# Substitutions in a minibinder against the DnaJ J domain

The target is the J domain of the chaperone protein DnaJ from Thermotoga sp.

Target sequence: DYYEILGVPRDATQEEIKRAYKRLVKEWHPDRHPENRKEAEQRFKEIQEAYEVLSDPQKRAMYDRFG

Starting minibinder, 81 residues: SFAEHVEALKVEARALLRQVKRAIKEAPVSEEERAEFKADRAEYKRFVDGVGAGSLDEQENLLRSYITLSKVSIDALEAAQ

A model of the two together, with the target as the first chain:
Amino acid sequence: DYYEILGVPRDATQEEIKRAYKRLVKEWHPDRHPENRKEAEQRFKEIQEAYEVLSDPQKRAMYDRFG
Amino acid sequence: SFAEHVEALKVEARALLRQVKRAIKEAPVSEEERAEFKADRAEYKRFVDGVGAGSLDEQENLLRSYITLSKVSIDALEAAQ
Repeated sequence: DYYEILGVPRDATQEEIKRAYKRLVKEWHPDRHPENRKEAEQRFKEIQEAYEVLSDPQKRAMYDRFG
Repeated sequence: SFAEHVEALKVEARALLRQVKRAIKEAPVSEEERAEFKADRAEYKRFVDGVGAGSLDEQENLLRSYITLSKVSIDALEAAQ
């Protein structure tokens, strides 16, 4: 669930989504996790995918309806 | 090819970093806010310039994120105008 990945409620505003994304990318950057680089890379990929959908109103509406 | 896709992402990421730099100069933000945008941009540029380690898949993932972060900065700076 993309909302769970970003740690935001389903009714989150676009501002809340942007703030969560910026925080999580910084937290999970693979260089910050040298001992767990593969895990950080997977989290990073998931965070990016969630943001790409939830930050676009049309994609978000489609996700909410069909996802 | 996927390698050509990754190279195109590098070009895009660098172009967006230049756009962020211009937006920082032009936006009517406080000196404190401007410093924060500058610090963010410097960090993004450091990571984009260094994206040569790892697999092409890893490079693609990193580049997409820095493109996204640069766009977030641009949107915020343009909203201040």

The target's site is mostly helical. Tyr21, Val25, Pro30, Phe44 and Tyr51 offer nonpolar surface, among charged residues such as Lys22, Asp31, Glu41 and Glu52. The binder meets it mainly with helix 3, supported by helix 2.

All structures and outcomes here are computer predictions, not measurements. Each candidate is made from the best design so far, called the reference, and compared with it. Substitutions are always in the binder.

## Candidate 1

In Phe47→Tyr + Tyr66→Lys, both original rings rest on target His29; Phe47 also meets target Asp31, and Tyr66 hydrogen-bonds to the histidine. The ranking hardly moves, so the start remains the reference. Tyr47 keeps the histidine contact while Lys66 finds no steady partner, suggesting that the ring at 66 is dispensable here.

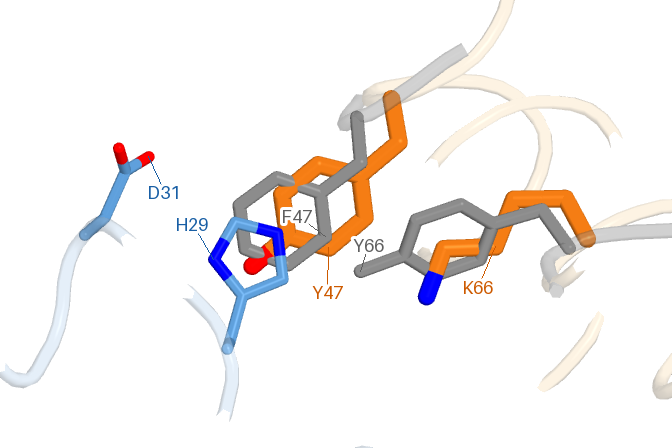
Phe47→Tyr + Tyr66→Lys near target His29 and Asp31, with old side chains gray, new ones orange and target residues blue. Here and below, any dashes link polar atoms that lie close in one sampled model; some don't hold up in repeat predictions, and the text doesn't count them.

## Candidate 2

Leu62→Phe + Asp75→Tyr replaces a leucine lying against target His29, Pro30 and Phe44, and an aspartate grazing target Lys18. Computed binding goes down sharply. The binder cannot be placed reliably; crowding at 62 is plausible, but neither substitution is tested alone.

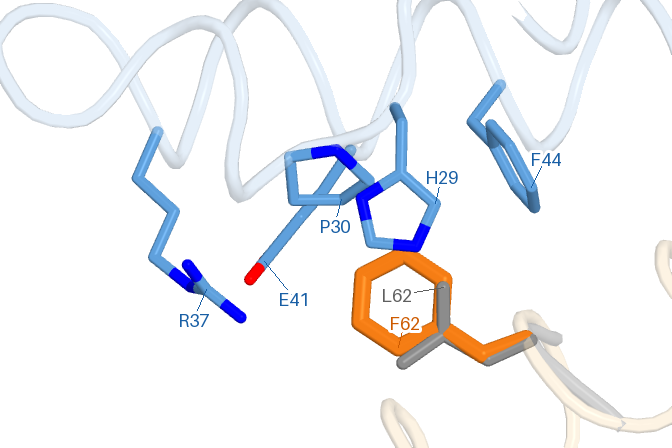
Leu62→Phe laid onto the reference pose, near target His29, Pro30 and Phe44.

## Candidate 3

Asn61→Gln + Arg64→Thr alters a contact with target Lys45 and a salt bridge to target Glu52, respectively. The candidate ranks level with the reference. Gln61 makes only glancing contacts and Thr64 leans on target Gln48, so the bridge seems to contribute little.

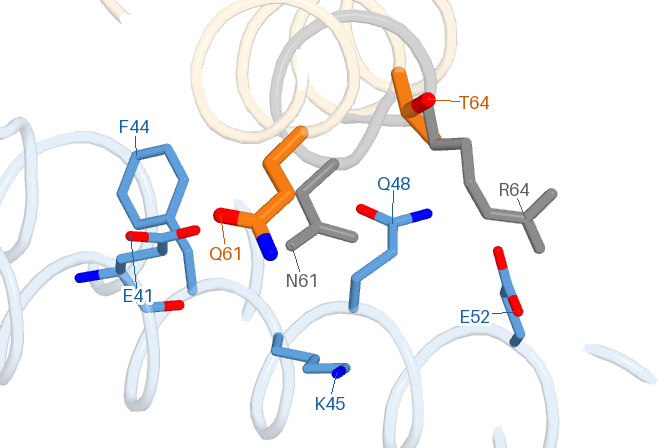
Asn61→Gln + Arg64→Thr beside target Lys45, Gln48 and Glu52.

## Candidate 4

Arg64→Gly + Leu69→Asn removes the same bridge and a leucine touching target Tyr21, Lys22 and Val25. The calculation has no real preference. Gly64 only brushes target Gln48, and Asn69 target Lys22; the contacts do not explain why the lost packing is tolerated.

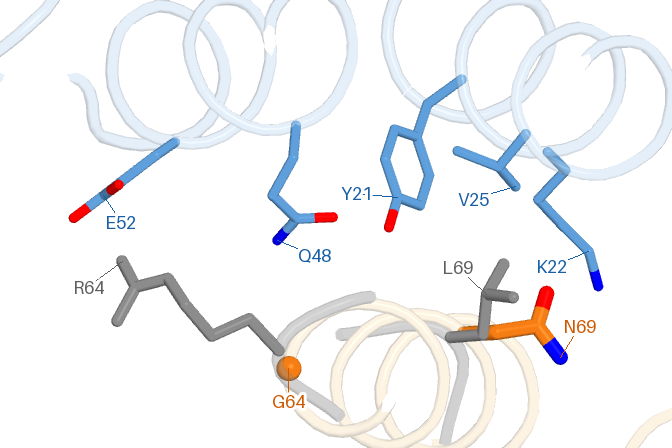
Arg64→Gly + Leu69→Asn with target Tyr21, Lys22, Val25, Gln48 and Glu52.

## Candidate 5

Leu69→Arg changes only that leucine over target Tyr21, Lys22 and Val25. It is strongly disfavored by the calculation, and no dependable pose emerges. Since asparagine is tolerated, the likely trouble is a long, positive side chain beside target Lys22.

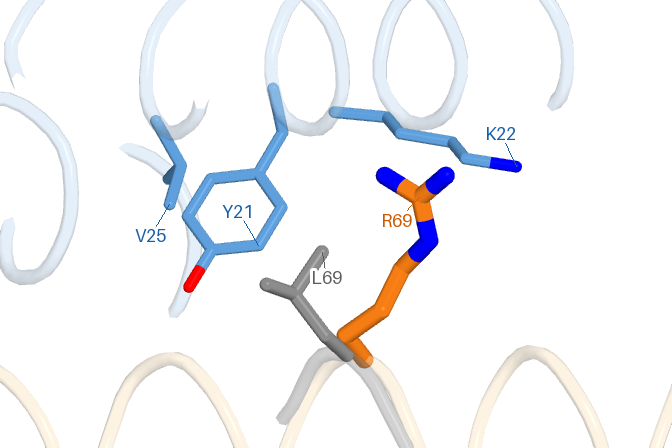
Leu69→Arg laid onto the reference pose, by target Tyr21, Lys22 and Val25.

## Candidate 6

On helix 2, Tyr44→Ile + Phe47→Arg replaces a tyrosine skimming target Lys22 and the ring on target His29 and Asp31. This pair ranks lower. Its placement is uncertain, so contacts offer no explanation.

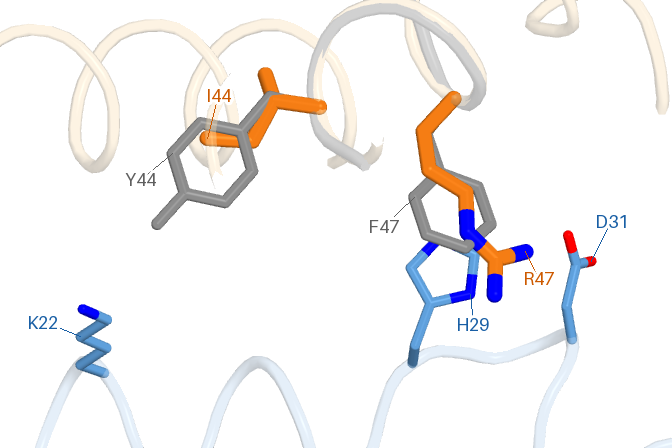
Tyr44→Ile + Phe47→Arg laid onto the reference pose, near target Lys22, His29 and Asp31.

## Candidate 7

Gly54→Tyr + Val72→Phe changes a loop glycine with no steady partner and a helix 3 valine that just reaches target Tyr51. The pair is expected to help and becomes the reference.

Tyr54 lies against target Pro30 and Arg37 and hydrogen-bonds to Asp31, while Phe72 covers target Lys18, Tyr21 and Tyr51. Added packing at both ends of the site probably outweighs the lost hydrogen bonds to target Gln48, though each ring's share is unresolved here.

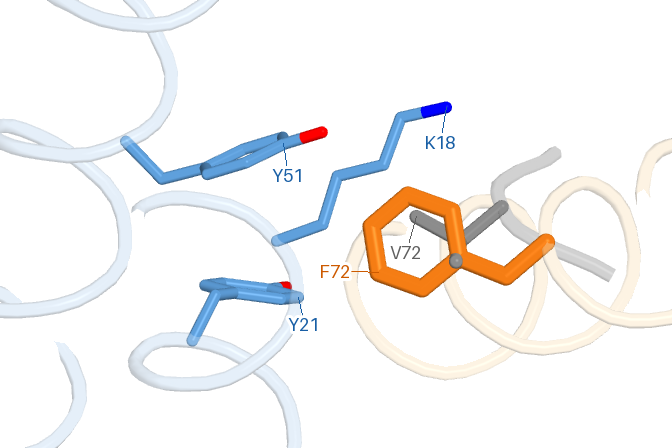
Val72→Phe with target Lys18, Tyr21 and Tyr51.

## Candidate 8

In Phe47→Asn + Thr68→Trp, the phenylalanine touches target His29 and the threonine target Tyr21 and Tyr51. The result ranks far lower. The new residues keep those partners, but binder Leu69 loses target Tyr21 and binder Ser65 loses target Val25. The bulky tryptophan may displace helix 3, although its effect is not isolated.

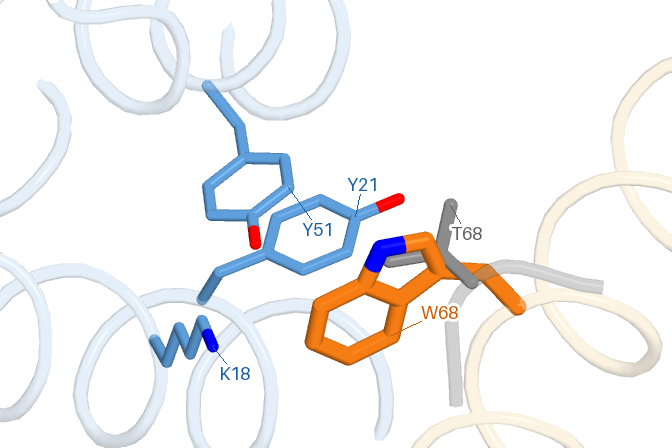
Thr68→Trp near target Lys18, Tyr21 and Tyr51.

## Candidate 9

Thr68→Ala shortens the same threonine on target Tyr21 and Tyr51. Computed binding goes down. Ala68 retains only Tyr51, and binder Phe72 loses its packing on both tyrosines, suggesting that threonine helps seat the neighboring ring.

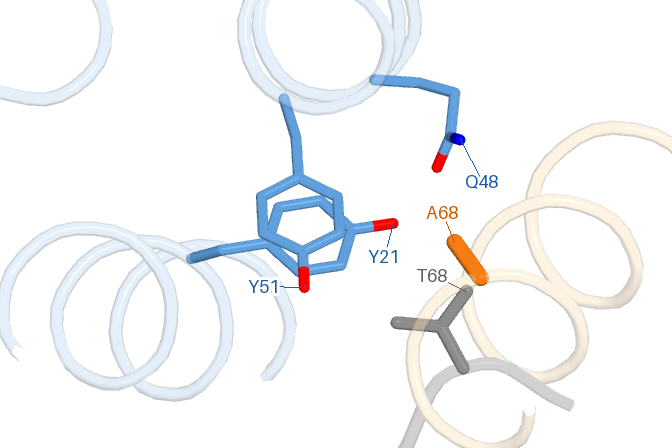
Thr68→Ala beside target Tyr21, Gln48 and Tyr51.

## Candidate 10

Glu58→Met replaces a helix 3 glutamate pressed against target Glu41, another negative charge. The calculation strongly favors it, and it is carried forward. Met58 nestles against target Glu41, Phe44 and Lys45. The gain probably combines relief of charge repulsion with a flexible, nonpolar chain reaching the aromatic ring.

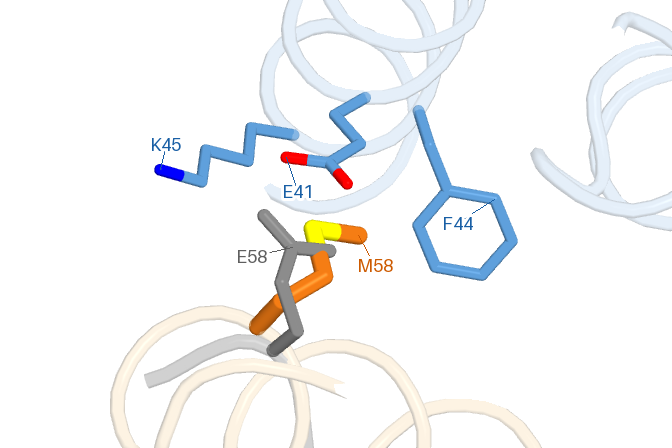
Glu58→Met with target Glu41, Phe44 and Lys45.

## Candidate 11

Phe72→Ser exchanges the ring on target Lys18, Tyr21 and Tyr51 for a small polar group. This is expected to hurt. Ser72 merely grazes the lysine, and binder Thr68 loses target Tyr21. As a lone substitution, it supports a contribution from the ring's packing.

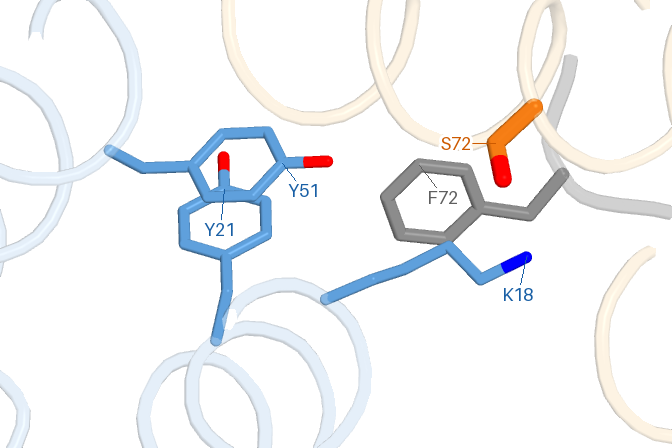
Phe72→Ser near target Lys18, Tyr21 and Tyr51.

## Candidate 12

Asp40→His + Phe72→Ala changes that ring along with a helix 2 aspartate salt-bridged to target Lys22 and Lys26. Predicted binding falls steeply. Neither new residue holds a steady contact. The drop exceeds that for Ser72, hinting that the bridges matter, but the different replacement at 72 clouds the comparison.

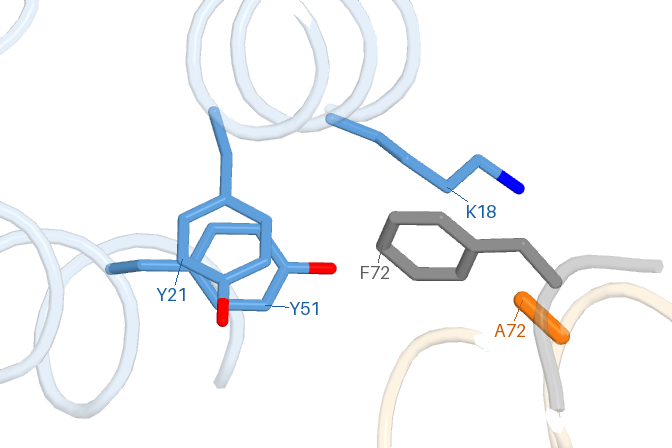
Phe72→Ala near target Lys18, Tyr21 and Tyr51.

## Candidate 13

Ser65→Thr adds a methyl group to a serine that hydrogen-bonds to target Tyr21 and touches target Phe44. The ranking is essentially unchanged, and serine stays. Thr65 contacts target Val25 and Phe44, perhaps trading the hydrogen bond evenly for packing.

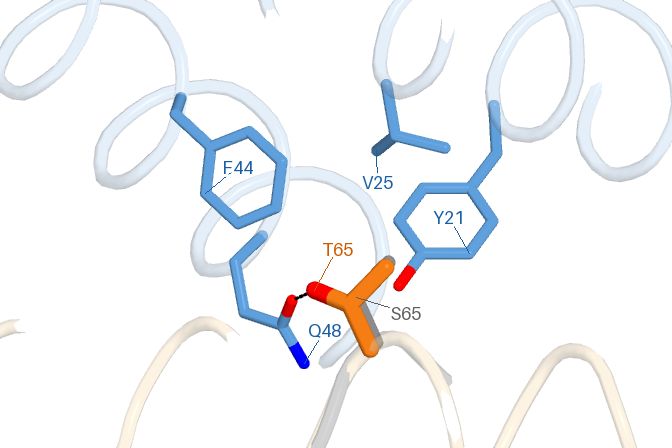
Ser65→Thr among target Tyr21, Val25, Phe44 and Gln48.

## Candidate 14

Ser65→Phe puts a ring in place of that serine by target Tyr21 and Phe44. It ranks much lower. Phe65 touches target Tyr21, Val25, Phe44, Ile47 and Gln48, but more contacts need not mean a better fit: a space that accepts threonine is probably too tight for phenylalanine.

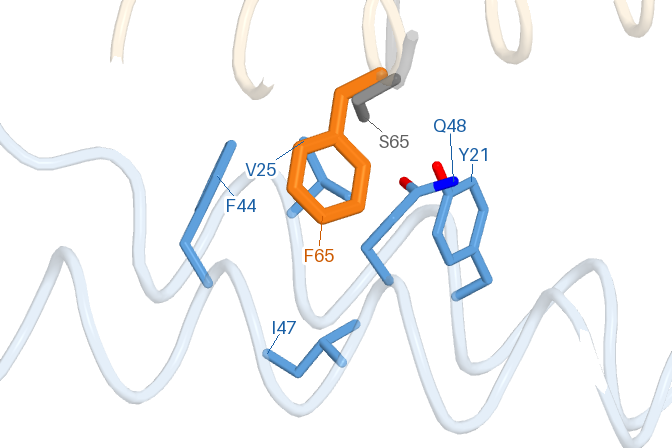
Ser65→Phe among target Tyr21, Val25, Phe44, Ile47 and Gln48.

## Candidate 15

Arg64→Ser changes only the arginine bridging to target Glu52. Computed binding holds about steady, and the reference stands. Ser64 scarcely reaches target Gln48. As in candidates 3 and 4, the bridge appears expendable, perhaps because water competes for both charges.

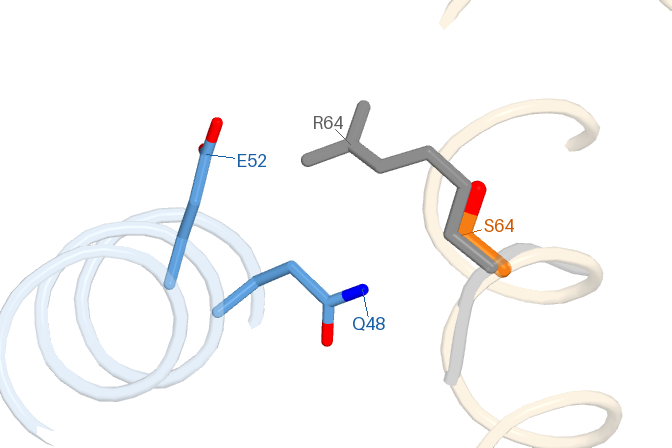
Arg64→Ser beside target Gln48 and Glu52.

## Candidate 16

Phe47→Ala + Ser65→Ala trims the ring on target His29 and the serine by target Tyr21 and Phe44. The candidate ranks higher and becomes the reference.

Ala65 fits against target Val25 and Phe44. Ala47 hardly touches target His29, which binder Tyr54 now contacts, and binder Glu43 settles on target Lys26. A small nonpolar group plausibly suits position 65, but the credit belongs to the pair.

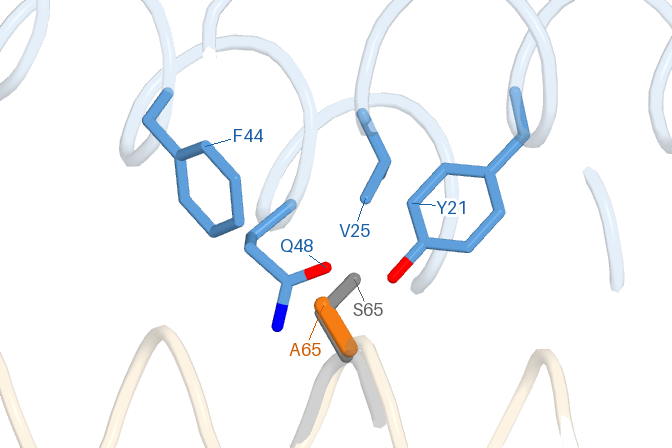
Ser65→Ala among target Tyr21, Val25, Phe44 and Gln48.

## Candidate 17

Glu43→Tyr + Tyr44→Ile replaces a glutamate salt-bridged to target Lys26 and a tyrosine lightly touching target Lys22 and Lys26. The calculation disfavors the change. Tyr43 still rests on Lys26 but cannot pair with its charge, and Ile44 has no stable partner. The lost bridge may be responsible, though Ile44 also appears in the lower-ranked candidate 6.

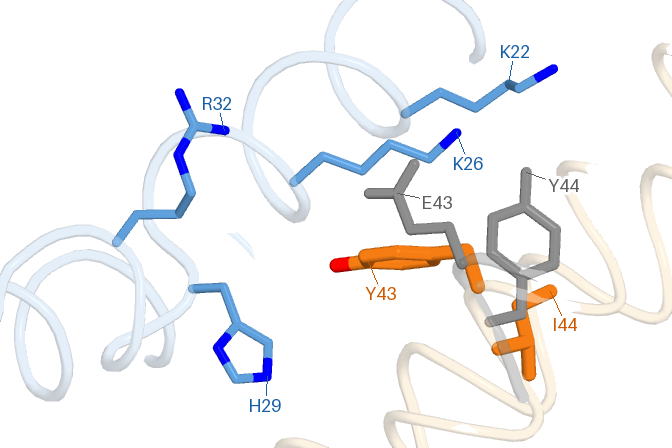
Glu43→Tyr + Tyr44→Ile near target Lys22, Lys26, His29 and Arg32.

## Candidate 18

Thr68→Met + Phe72→Trp enlarges two residues on target Tyr21 and Tyr51, with Phe72 also on target Lys18. Computed binding goes down. Trp72 keeps the ring's partners, but Met68 loses target Tyr51 and binder Leu69 loses target Tyr21. The combined bulk may disturb the fit.

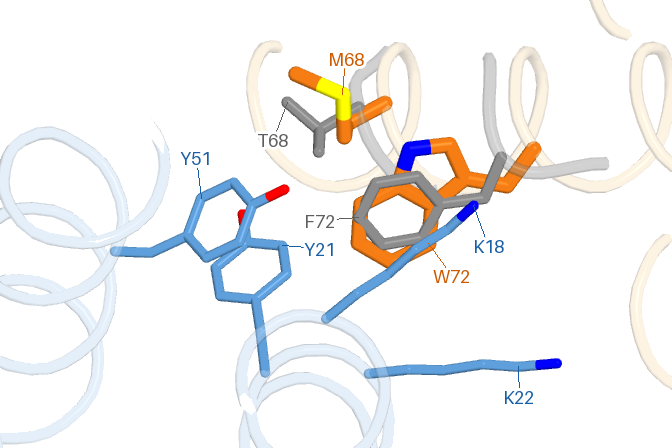
Thr68→Met + Phe72→Trp with target Lys18, Tyr21, Lys22 and Tyr51.

## What the predictions favor

Candidate 16 is the best overall, ranking far above the start with a confidently predicted interface. It carries Phe47→Ala + Gly54→Tyr + Glu58→Met + Ser65→Ala + Val72→Phe.

Final sequence: SFAEHVEALKVEARALLRQVKRAIKEAPVSEEERAEFKADRAEYKRAVDGVGAYSLDMQENLLRAYITLSKFSIDALEAAQ

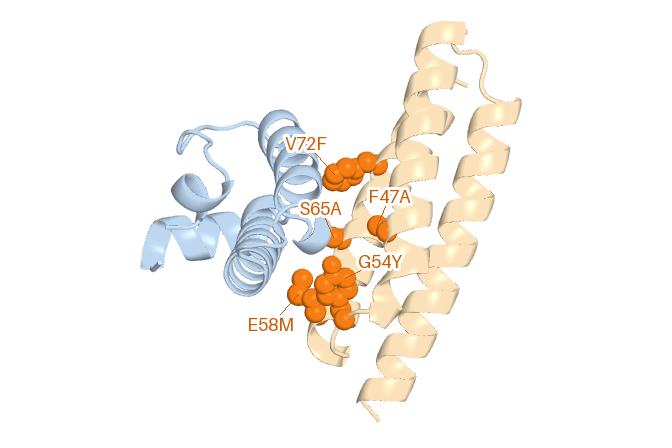
The final complex, with the target pale blue, the binder pale orange and side chains that differ from the start as orange spheres.

The predictions favor a largely nonpolar face on binder helix 3. Methionine at 58 and phenylalanine at 72 have the clearest support, meeting target Phe44 and the target's Tyr21 and Tyr51, respectively. Between them sit leucines at 62 and 69, a small residue at 65 and threonine at 68. Around this core, the favored design has a loop tyrosine at 54 hydrogen-bonded to target Asp31, and acidic residues at 40 and 43 facing target Lys22 and Lys26, although these are only varied in paired substitutions.

Binder position 64 is permissive. The calculations argue against a negative charge at 58, a large ring at 65, arginine at 69 and shrinking 68 or 72, and less certainly against extra bulk at 62 or 68.